A walk across one antibody interface, one mutant at a time

Our target is an immunity 53 family protein from Cytophagales, possibly one domain of it: MNDQDTKNINILQWLQEWYQSQCNGDWEHQYGISINTLDNLGWDLKIDIYNTELEGLEIDYQVVEVNENDWYGFKADRYKYEAFGDPTKLETLIKKFKEIVESISISE
Our binder is an antibody Fv, and this is its starting sequence, heavy chain and light chain: VH: EVKLVESGGDLVKPGGSLKLSCAASGFLFDIFDMSWVRQTPDKRLEWVATISADGSSTYYPDSVKGRFTISRDNAKNTLYLQIDSLKSEDTAIYFCARNLGTYAMAYWGQGTSVTVSS VL: DIVMTQSPATLSVTPGDRVSLSCRASQTVSDNLHWYQQKSHESPRLLIKFVTKLLSGIPSRFSGSGSGSDFTLSINSVEPEDVGVYYCQNYDDNIYTFGGGTKLEIK

In silico complex, binder last:
Amino acid sequence: MNDQDTKNINILQWLQEWYQSQCNGDWEHQYGISINTLDNLGWDLKIDIYNTELEGLEIDYQVVEVNENDWYGFKADRYKYEAFGDPTKLETLIKKFKEIVESISISE
Amino acid sequence: EVKLVESGGDLVKPGGSLKLSCAASGFLFDIFDMSWVRQTPDKRLEWVATISADGSSTYYPDSVKGRFTISRDNAKNTLYLQIDSLKSEDTAIYFCARNLGTYAMAYWGQGTSVTVSS
Amino acid sequence: DIVMTQSPATLSVTPGDRVSLSCRASQTVSDNLHWYQQKSHESPRLLIKFVTKLLSGIPSRFSGSGSGSDFTLSINSVEPEDVGVYYCQNYDDNIYTFGGGTKLEIK
Repeated sequence: MNDQDTKNINILQWLQEWYQSQCNGDWEHQYGISINTLDNLGWDLKIDIYNTELEGLEIDYQVVEVNENDWYGFKADRYKYEAFGDPTKLETLIKKFKEIVESISISE
Repeated sequence: EVKLVESGGDLVKPGGSLKLSCAASGFLFDIFDMSWVRQTPDKRLEWVATISADGSSTYYPDSVKGRFTISRDNAKNTLYLQIDSLKSEDTAIYFCARNLGTYAMAYWGQGTSVTVSS
Repeated sequence: DIVMTQSPATLSVTPGDRVSLSCRASQTVSDNLHWYQQKSHESPRLLIKFVTKLLSGIPSRFSGSGSGSDFTLSINSVEPEDVGVYYCQNYDDNIYTFGGGTKLEIK
């Protein structure tokens, strides 16, 4: 853990704000965010990106694995971001989505 | 902020070679496909190469296949284009681009100029 | 081998005009059809993705429509800063094909 993670105390608030920014009277009635637990222990985070600025991501499944108890992975296609991780990784999965959003969000 | 800075453009003779570079910053370089697109003097745009995020797949139009080689160094956040057997029709401004998935070029650099003249 | 044909080659307009720029594919294509704008002395920028979807920061006067082989970029009230060249681009099976461009200029 490095000291620059102090901003991460607001990651849930960040996700809430991202969700709000997609709500336009239309998107929120068909699309959204789901967080589920996995049968084999862990998290499944799914975020719809269709009709958002992120539509058209294509990220092949990538895994960050230290060992069988310390891992997460993520992928995206045109329509959704999906990420998976061990029971300790829910915050990490959301942080990865935020990093991707920030990589896409060009100020001009 | 996202930056793509191309370099290596030059005046070269037909049959020569060049290696173009594109320094990337401000985004997660290793999750995006990257492309080179050139603009010829008549202002037409032509795609010339694409490489997958992990570097495992490369794609070229028939017009440059066998002469152009795209590569990337994800540790250095740098994209490359090796151009061999240069022809006069390769004269163009060469743009580095970060792809929108596999589909399009979402963000473009400022370009580097290649002139092939005898 | 898909060819993208744009017309007209040059379009001269008065500010406030409603304009339409045509992009025609040589065969039926999917919604992987995108539009770029290039202003003088600048790089192209992605304007519209997937036929109709404006990128963030693009003015709402721009819109895209079409399907099959015929696609249109519309500007409902042209402004002087819209001067430039507009390109369509199709993606199909790892091949990217640009149209020849339409130059938009002010009379």

Residues are numbered sequentially along each chain, so antibody numbering schemes do not apply. Structures and effects alike come from computation on the modelled interface, not from experiment, and whether any of these designs really binds is unknown.

The site has two main parts. One is a target loop from Tyr50 to Ile59, rich in acidic residues (Glu53, Glu55, Glu58), with Arg78 close by. The other is a helical stretch, Glu99 to Ile104, offering Ile100, Ser103 and Ile104. In the starting model, heavy-chain CDR-H1 sits on the helix, CDR-H3 reaches both parts, and the light chain covers the loop and Arg78. Each mutant is compared with the reference, meaning the best design so far.

The first mutant carries heavy-chain Leu28Ile and Thr102Trp with light-chain Lys53Thr. Together they likely disfavor complex formation, strongly, and the reference stays. In the reference, light-chain Lys53 pairs its charge with target Glu55 and hydrogen-bonds to Tyr50 and Asn51, while heavy-chain Leu28 packs against Glu99 and Ile100. The mutant's pose is too uncertain to read new contacts. Threonine cannot supply lysine's charge, which may contribute.

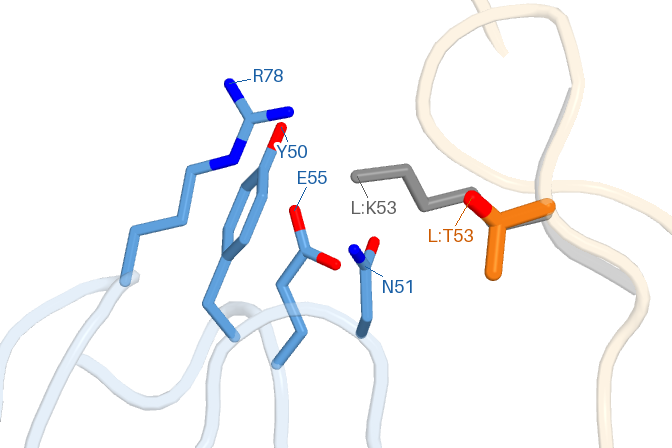
Light-chain Lys53Thr laid onto the earlier design's pose, with target Tyr50, Asn51, Glu55 and Arg78; old side chain gray, new one orange, target blue. The close-ups each come from a single predicted structure, whose polar contacts are dashed; only those that persist from model to model count as bonds in the text.

Next comes a single replacement in CDR-H1, heavy-chain Asp33Ala. Binding to the target after it is predicted to be much reduced, tentatively, so the reference is kept. Asp33 has no steady contact with the target, and the mutant's pose is unreliable. The contacts therefore do not explain the loss; an indirect effect within the binder is possible.

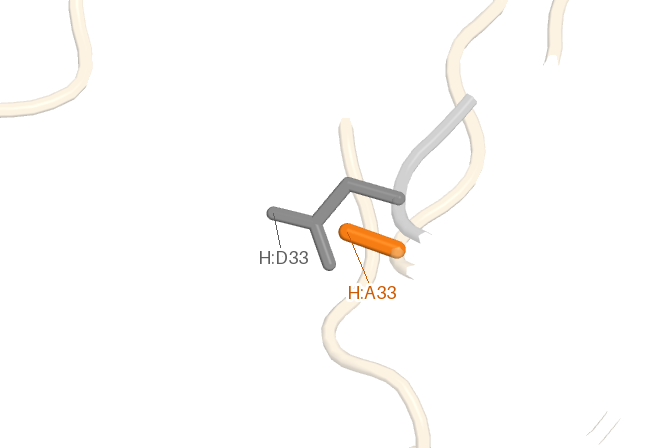
Heavy-chain Asp33Ala, with no target residue close enough to be drawn.

Now two light-chain replacements, Ser56Lys in CDR-L2 and Tyr91Arg in CDR-L3. If the binder is given both, it will likely bind the target better, and this mutant becomes the reference. Ser56 packs against target Glu53; Lys56 only grazes it in this model. Residue 91 has no steady contact before or after. Elsewhere, heavy-chain Thr102 gains hydrogen bonds to Glu58, and heavy-chain Tyr103 now packs on Arg78. Added positive charge facing an acidic loop may help, though the pair cannot be separated.

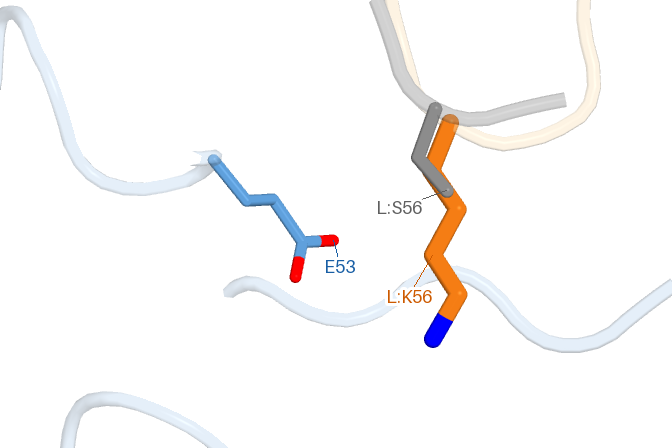
Light-chain Ser56Lys beside target Glu53.

The next mutant combines heavy-chain Tyr103Lys with light-chain Phe50Tyr. The pair likely disfavors complex formation by a wide margin, and the reference stands. Light-chain Tyr50 keeps phenylalanine's packing on Glu55, Gly56 and Arg78. Heavy-chain Tyr103 had packed on Gly56, Glu58 and Arg78 and hydrogen-bonded to Glu58; Lys103 offers only a salt bridge with Glu58. Perhaps that charge pair does not make up for the lost aromatic surface.

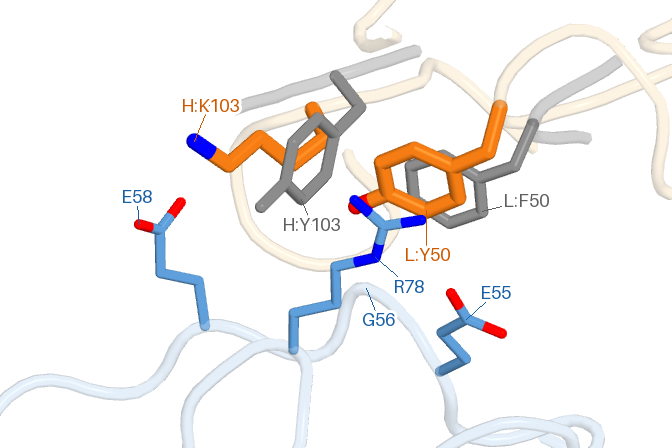
Light-chain Phe50Tyr and heavy-chain Tyr103Lys, with target Glu55, Gly56, Glu58 and Arg78.

Three CDR-H3 replacements follow: heavy-chain Gly101Ser, Thr102His and Tyr107Pro. Binding to the target after this trio is predicted to be far weaker, tentatively, and the reference is unchanged. Gly101 had shared a backbone-to-backbone hydrogen bond with Gly56; Ser101 reaches Gly56's backbone through its side chain instead. His102 keeps a side-chain hydrogen bond to Glu58 but loses the backbone one. Pro107 no longer touches Ile106, perhaps because it lacks tyrosine's large ring.

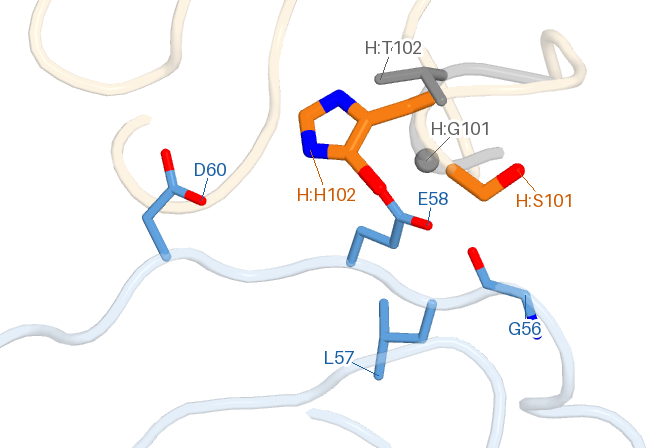
Heavy-chain Gly101Ser and Thr102His, with target Gly56, Leu57, Glu58 and Asp60.

Another heavy-chain trio is Phe27Leu, Thr102Asp and Tyr103Ile. If the binder is given these, it will likely bind the target worse, and the reference holds. Leu27 touches the helix more lightly than Phe27 did on Ser103. Ile103 loses most of tyrosine's packing and its hydrogen bond to Glu58. Asp102 replaces a hydrogen-bonding threonine with a negative charge beside Glu58, and that repulsion is a plausible part of the loss.

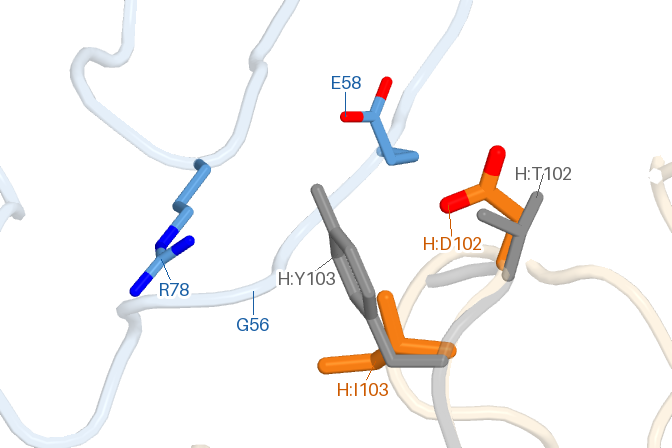
Heavy-chain Tyr103Ile and Thr102Asp, with target Gly56, Glu58 and Arg78.

Here the replacements are heavy-chain Phe32Asn and Tyr107Leu with light-chain Lys49Thr. The set likely disfavors complex formation, again strongly, leaving the reference in place. Phe32 packs on Ser103 and Ile104, Tyr107 packs on Ile106, and the light-chain Lys49 side chain hydrogen-bonds to the backbone of Glu53 and Glu55. The mutant's placement is not dependable enough to say what replaces them. Polar asparagine is probably a poor partner for Ile104.

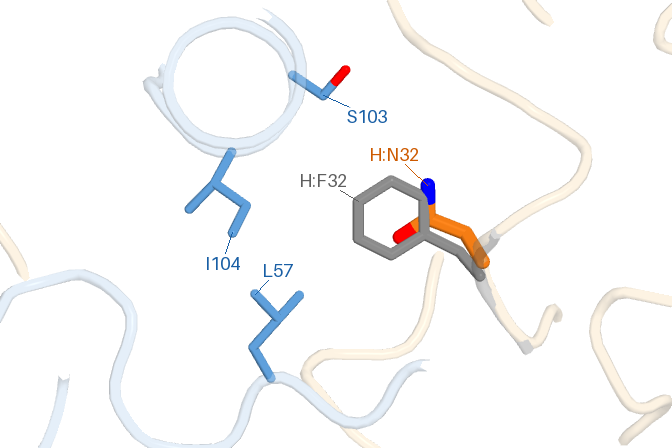
Heavy-chain Phe32Asn laid onto the earlier design's pose, with target Leu57, Ser103 and Ile104.

The following mutant has heavy-chain Arg98Val and Leu100Lys with light-chain Phe50Gln. Its binding to the target is predicted to be much reduced, tentatively, and the reference remains. The Arg98 side chain had hydrogen-bonded to the backbone of Ser103, Leu100 had packed on Gly56, and light-chain Phe50 had covered Glu55, Gly56 and Arg78. The new arrangement cannot be modelled with certainty. One likely contributor is that valine's side chain cannot form a hydrogen bond.

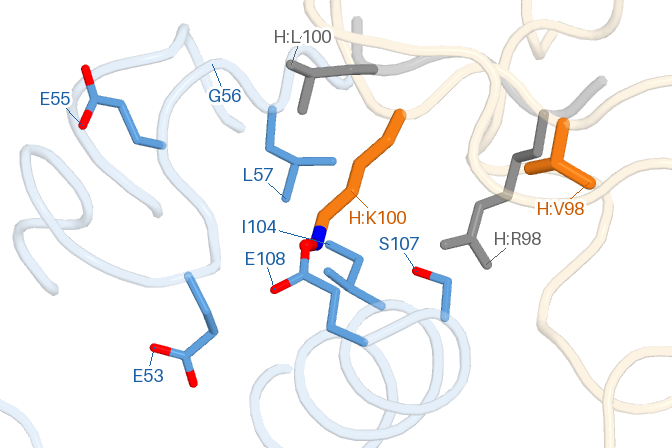
Heavy-chain Leu100Lys and Arg98Val, with target Glu53, Glu55, Gly56, Leu57, Ile104, Ser107 and Glu108.

We return to two familiar positions with heavy-chain Leu28Tyr, heavy-chain Asp30His and light-chain Lys53Met. If the binder is given all three, it will likely bind the target much worse, and the reference carries on. Leu28 had packed on Glu99 and Ile100, with its backbone bonded to Ser103; Asp30 only brushed Gln62. Light-chain Lys53 had a salt bridge with Glu55, which uncharged methionine cannot form, perhaps part of the cost. The mutant's own contacts remain unclear.

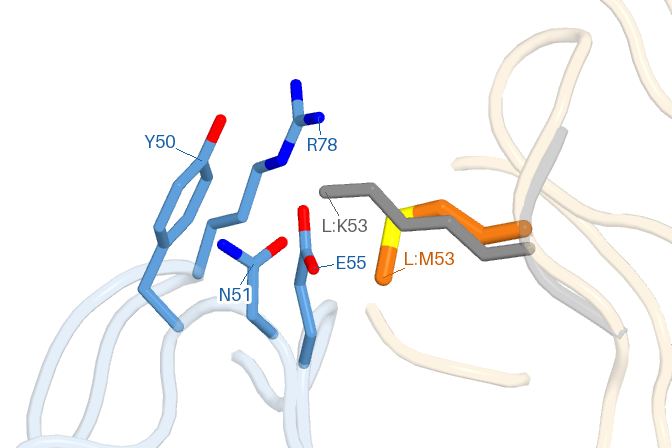
Light-chain Lys53Met laid onto the earlier design's pose, with target Tyr50, Asn51, Glu55 and Arg78.

Consider heavy-chain Phe27Arg together with light-chain Phe50Met. This pair likely disfavors complex formation, with a large predicted drop, and the reference is retained. Heavy-chain Phe27 packs on Ser103 of the helix; light-chain Phe50 packs on Glu55, Gly56 and Arg78. Both positions lose an aromatic ring, which may matter, but the model gives no trustworthy picture of what the new residues do.

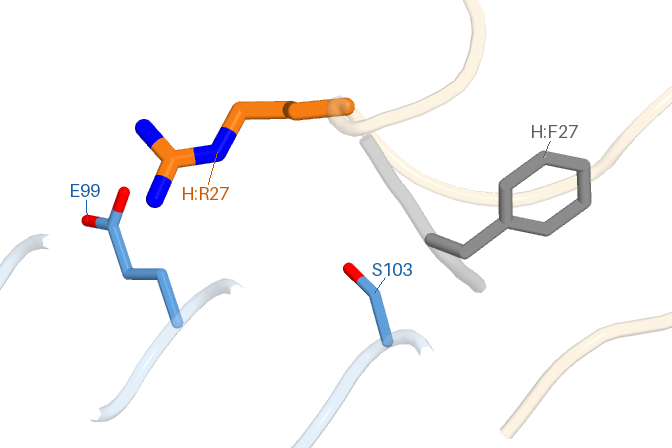
Heavy-chain Phe27Arg laid onto the earlier design's pose, with target Glu99 and Ser103.

A lone light-chain replacement comes next, Asp31Tyr in CDR-L1. Binding to the target after Asp31Tyr is predicted to be greatly reduced, tentatively, so the reference persists. Asp31 forms a salt bridge with target Arg78. Tyrosine has no negative charge to offer that arginine, a likely reason for the loss, although the mutant's pose is itself uncertain.

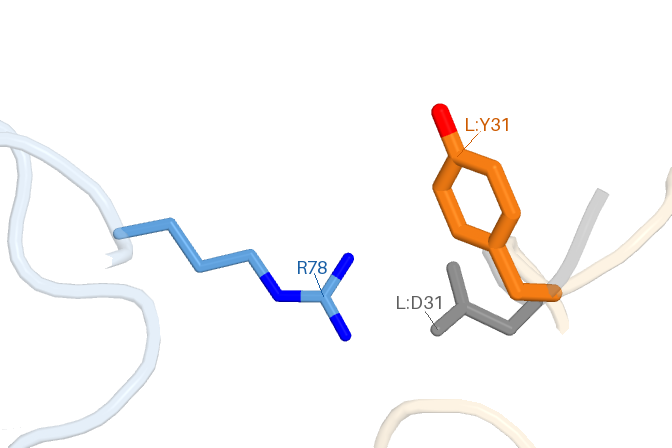
Light-chain Asp31Tyr laid onto the earlier design's pose, with target Arg78.

Back in CDR-H3, we make one replacement, heavy-chain Ala104Phe. If the binder is given Ala104Phe, it will likely bind the target better, and this becomes the new reference. Ala104 has no steady contact, and Phe104 merely skims Glu55. The clearer gains lie nearby: heavy-chain Leu100 now also packs on Leu57 and Ile104, and light-chain Lys49 adds a hydrogen bond to the backbone of Thr52. The larger side chain may act mainly through its neighbors.

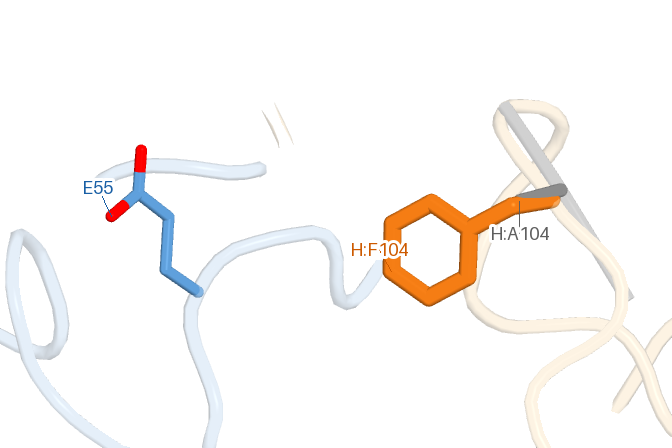
Heavy-chain Ala104Phe beside target Glu55.

Two prolines enter the heavy chain as Ile31Pro and Tyr103Pro. They likely disfavor complex formation, severely, and the reference stays put. Ile31 had packed on Ile59 and Ile100; Pro31 packs on Phe74 instead. Pro103 keeps only Gly56 of tyrosine's contacts. Light-chain Arg91 gains a salt bridge with Glu58, yet Leu100 loses Gly56 and Leu57. Proline's rigidity may be reshaping both loops.

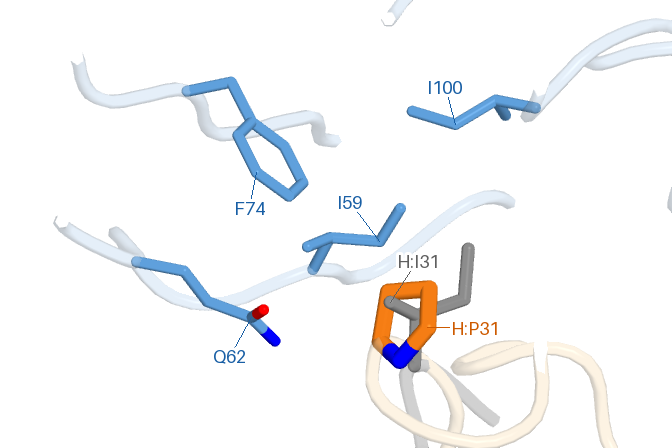
Heavy-chain Ile31Pro, with target Ile59, Gln62, Phe74 and Ile100.

The next heavy-chain pair is Gly26Val and Tyr103Phe. Binding to the target after both is predicted to be about unchanged, tentatively, and the reference is not replaced. Residue 26 has no steady contact either way. Phe103 keeps the packing on Gly56, Glu58 and Arg78 but loses the hydrogen bond to Glu58. This suggests that the ring matters more here than the hydroxyl, though the companion replacement could mask a small effect.

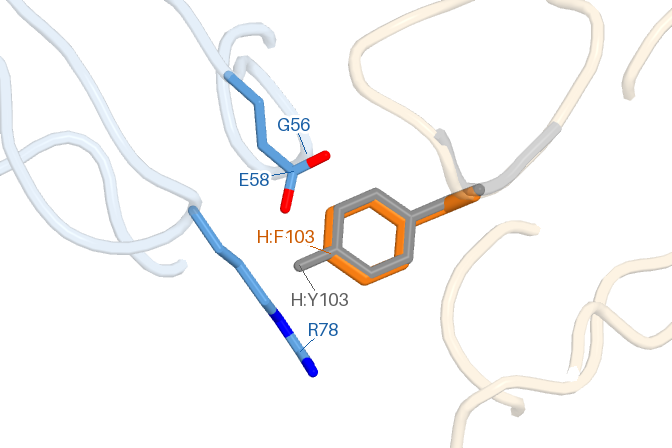
Heavy-chain Tyr103Phe, with target Gly56, Glu58 and Arg78.

Now light-chain Phe50Glu, on its own. If the binder is given Phe50Glu, it will likely bind the target much worse, and the reference is kept. Phe50's packing on Glu55, Gly56 and Arg78 gives way to a salt bridge with Arg78, but the new negative charge also sits near Glu55. That repulsion probably offsets the attraction. Heavy-chain Thr102 and Tyr103 also lose their hydrogen bonds to Glu58.

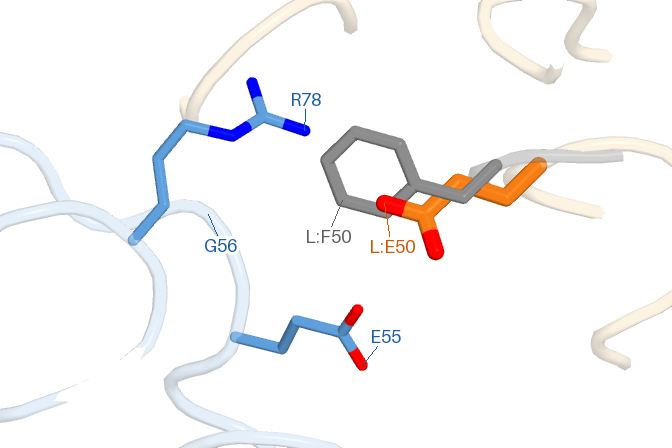
Light-chain Phe50Glu, with target Glu55, Gly56 and Arg78.

Three heavy-chain replacements arrive together: Asp33Ala, Leu100Met and Ala106Asp. As a set they likely favor complex formation, and this mutant becomes the reference. Met100 keeps leucine's packing on Gly56, Leu57 and Ile104 and adds Leu54, perhaps thanks to its longer, flexible side chain. Residues 33 and 106 have no steady contact before or after. Light-chain Lys56 now forms a salt bridge with Glu53. Asp33Ala fared badly alone in an earlier background, so its share here is unknown.

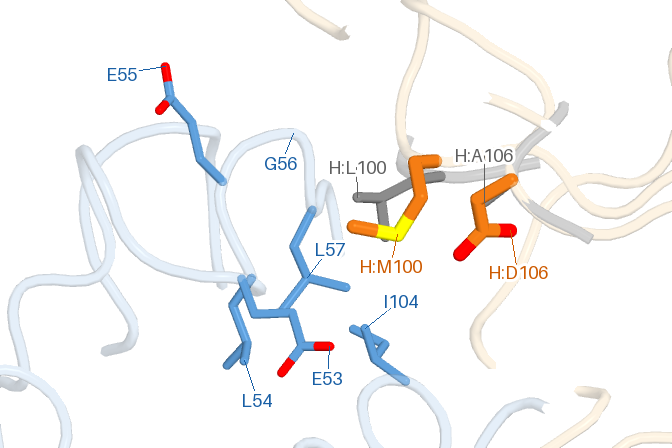
Heavy-chain Leu100Met and Ala106Asp, with target Glu53, Leu54, Glu55, Gly56, Leu57 and Ile104.

Heavy-chain Arg98Phe and Gly101Tyr make the next mutant. Its binding to the target is predicted to be far poorer, tentatively, and the reference survives. Phe98 loses arginine's hydrogen bond to the backbone of Ser103. Tyr101 gains plenty, packing on Leu54, Glu55, Gly56, Leu57 and Ile104, but Leu28 loses its backbone bond to Ser103 and Phe32 no longer packs there. A bulky side chain in place of glycine may disturb the fit.

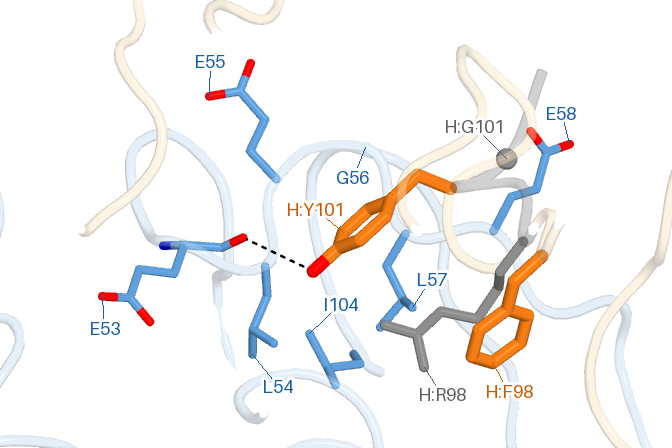
Heavy-chain Gly101Tyr and Arg98Phe, with target Glu53, Leu54, Glu55, Gly56, Leu57, Glu58 and Ile104.

Finally, we take heavy-chain Thr102Asp and Tyr103Ala with light-chain Phe50Asn. If the binder is given this trio, it will likely bind the target much worse, and the reference stands. Ala103 and light-chain Asn50 make no steady contact where two aromatic rings had packed. Asp102 puts a negative charge near Glu58, a probable source of repulsion. The Gly101 backbone bond to Gly56 and the light-chain Asp31 salt bridge with Arg78 also disappear.

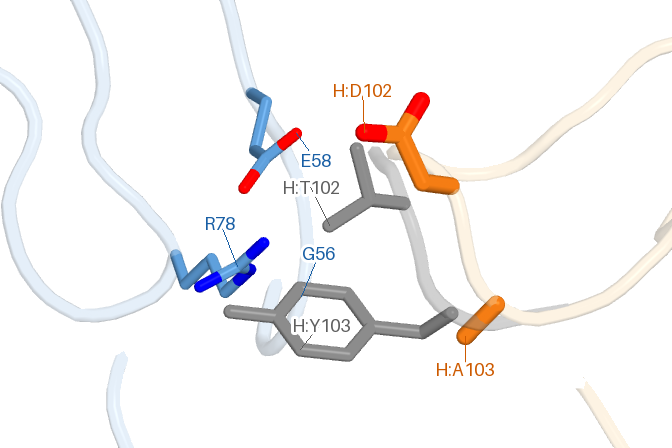
Heavy-chain Thr102Asp and Tyr103Ala, with target Gly56, Glu58 and Arg78.

The best design overall is therefore the mutant that brought in Met100, and it is predicted to be far better than the start. It carries heavy-chain Asp33Ala, Leu100Met, Ala104Phe and Ala106Asp, with light-chain Ser56Lys and Tyr91Arg: VH: EVKLVESGGDLVKPGGSLKLSCAASGFLFDIFAMSWVRQTPDKRLEWVATISADGSSTYYPDSVKGRFTISRDNAKNTLYLQIDSLKSEDTAIYFCARNMGTYFMDYWGQGTSVTVSS VL: DIVMTQSPATLSVTPGDRVSLSCRASQTVSDNLHWYQQKSHESPRLLIKFVTKLLKGIPSRFSGSGSGSDFTLSINSVEPEDVGVYYCQNRDDNIYTFGGGTKLEIK

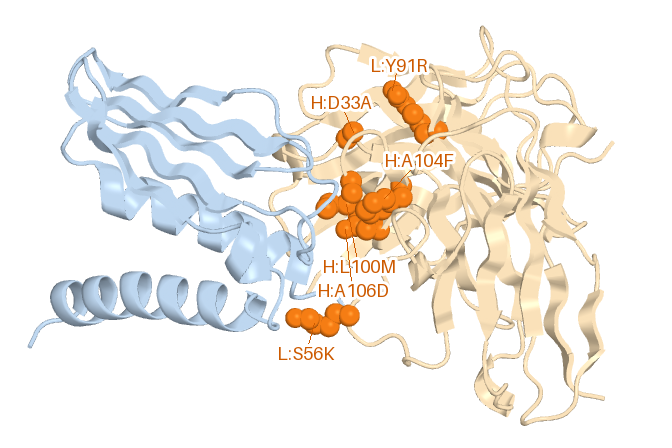
The whole final complex, target pale blue and binder pale orange, with side chains that differ from the start as orange spheres.

So what does this target want from a binder? On the acidic loop, the predictions favor light-chain lysines at 49, 53 and 56, facing Glu53 and Glu55, though each was only changed in company. Near Arg78, they favor light-chain Asp31, supported by a single replacement, and an aromatic residue at light-chain 50, where glutamate alone did badly. At heavy-chain 103 they favor an aromatic ring; phenylalanine roughly matches tyrosine, while lysine, isoleucine, proline and alanine all appear in weaker mutants. Heavy-chain 102 seems to suit threonine, and aspartate beside Glu58 is best avoided.

Against the helix, the predictions favor keeping heavy-chain Phe27, Leu28, Ile31 and Phe32 as a largely hydrophobic patch, with Arg98 bonding to Ser103's backbone. At heavy-chain 100, a flexible hydrophobic residue such as methionine looks suitable and lysine does not, while Gly101 is best left small. These lessons are tentative, since most come from combined replacements. Phe104 has firmer support, having been tested alone, and it is a reminder that a residue with little contact of its own can still matter.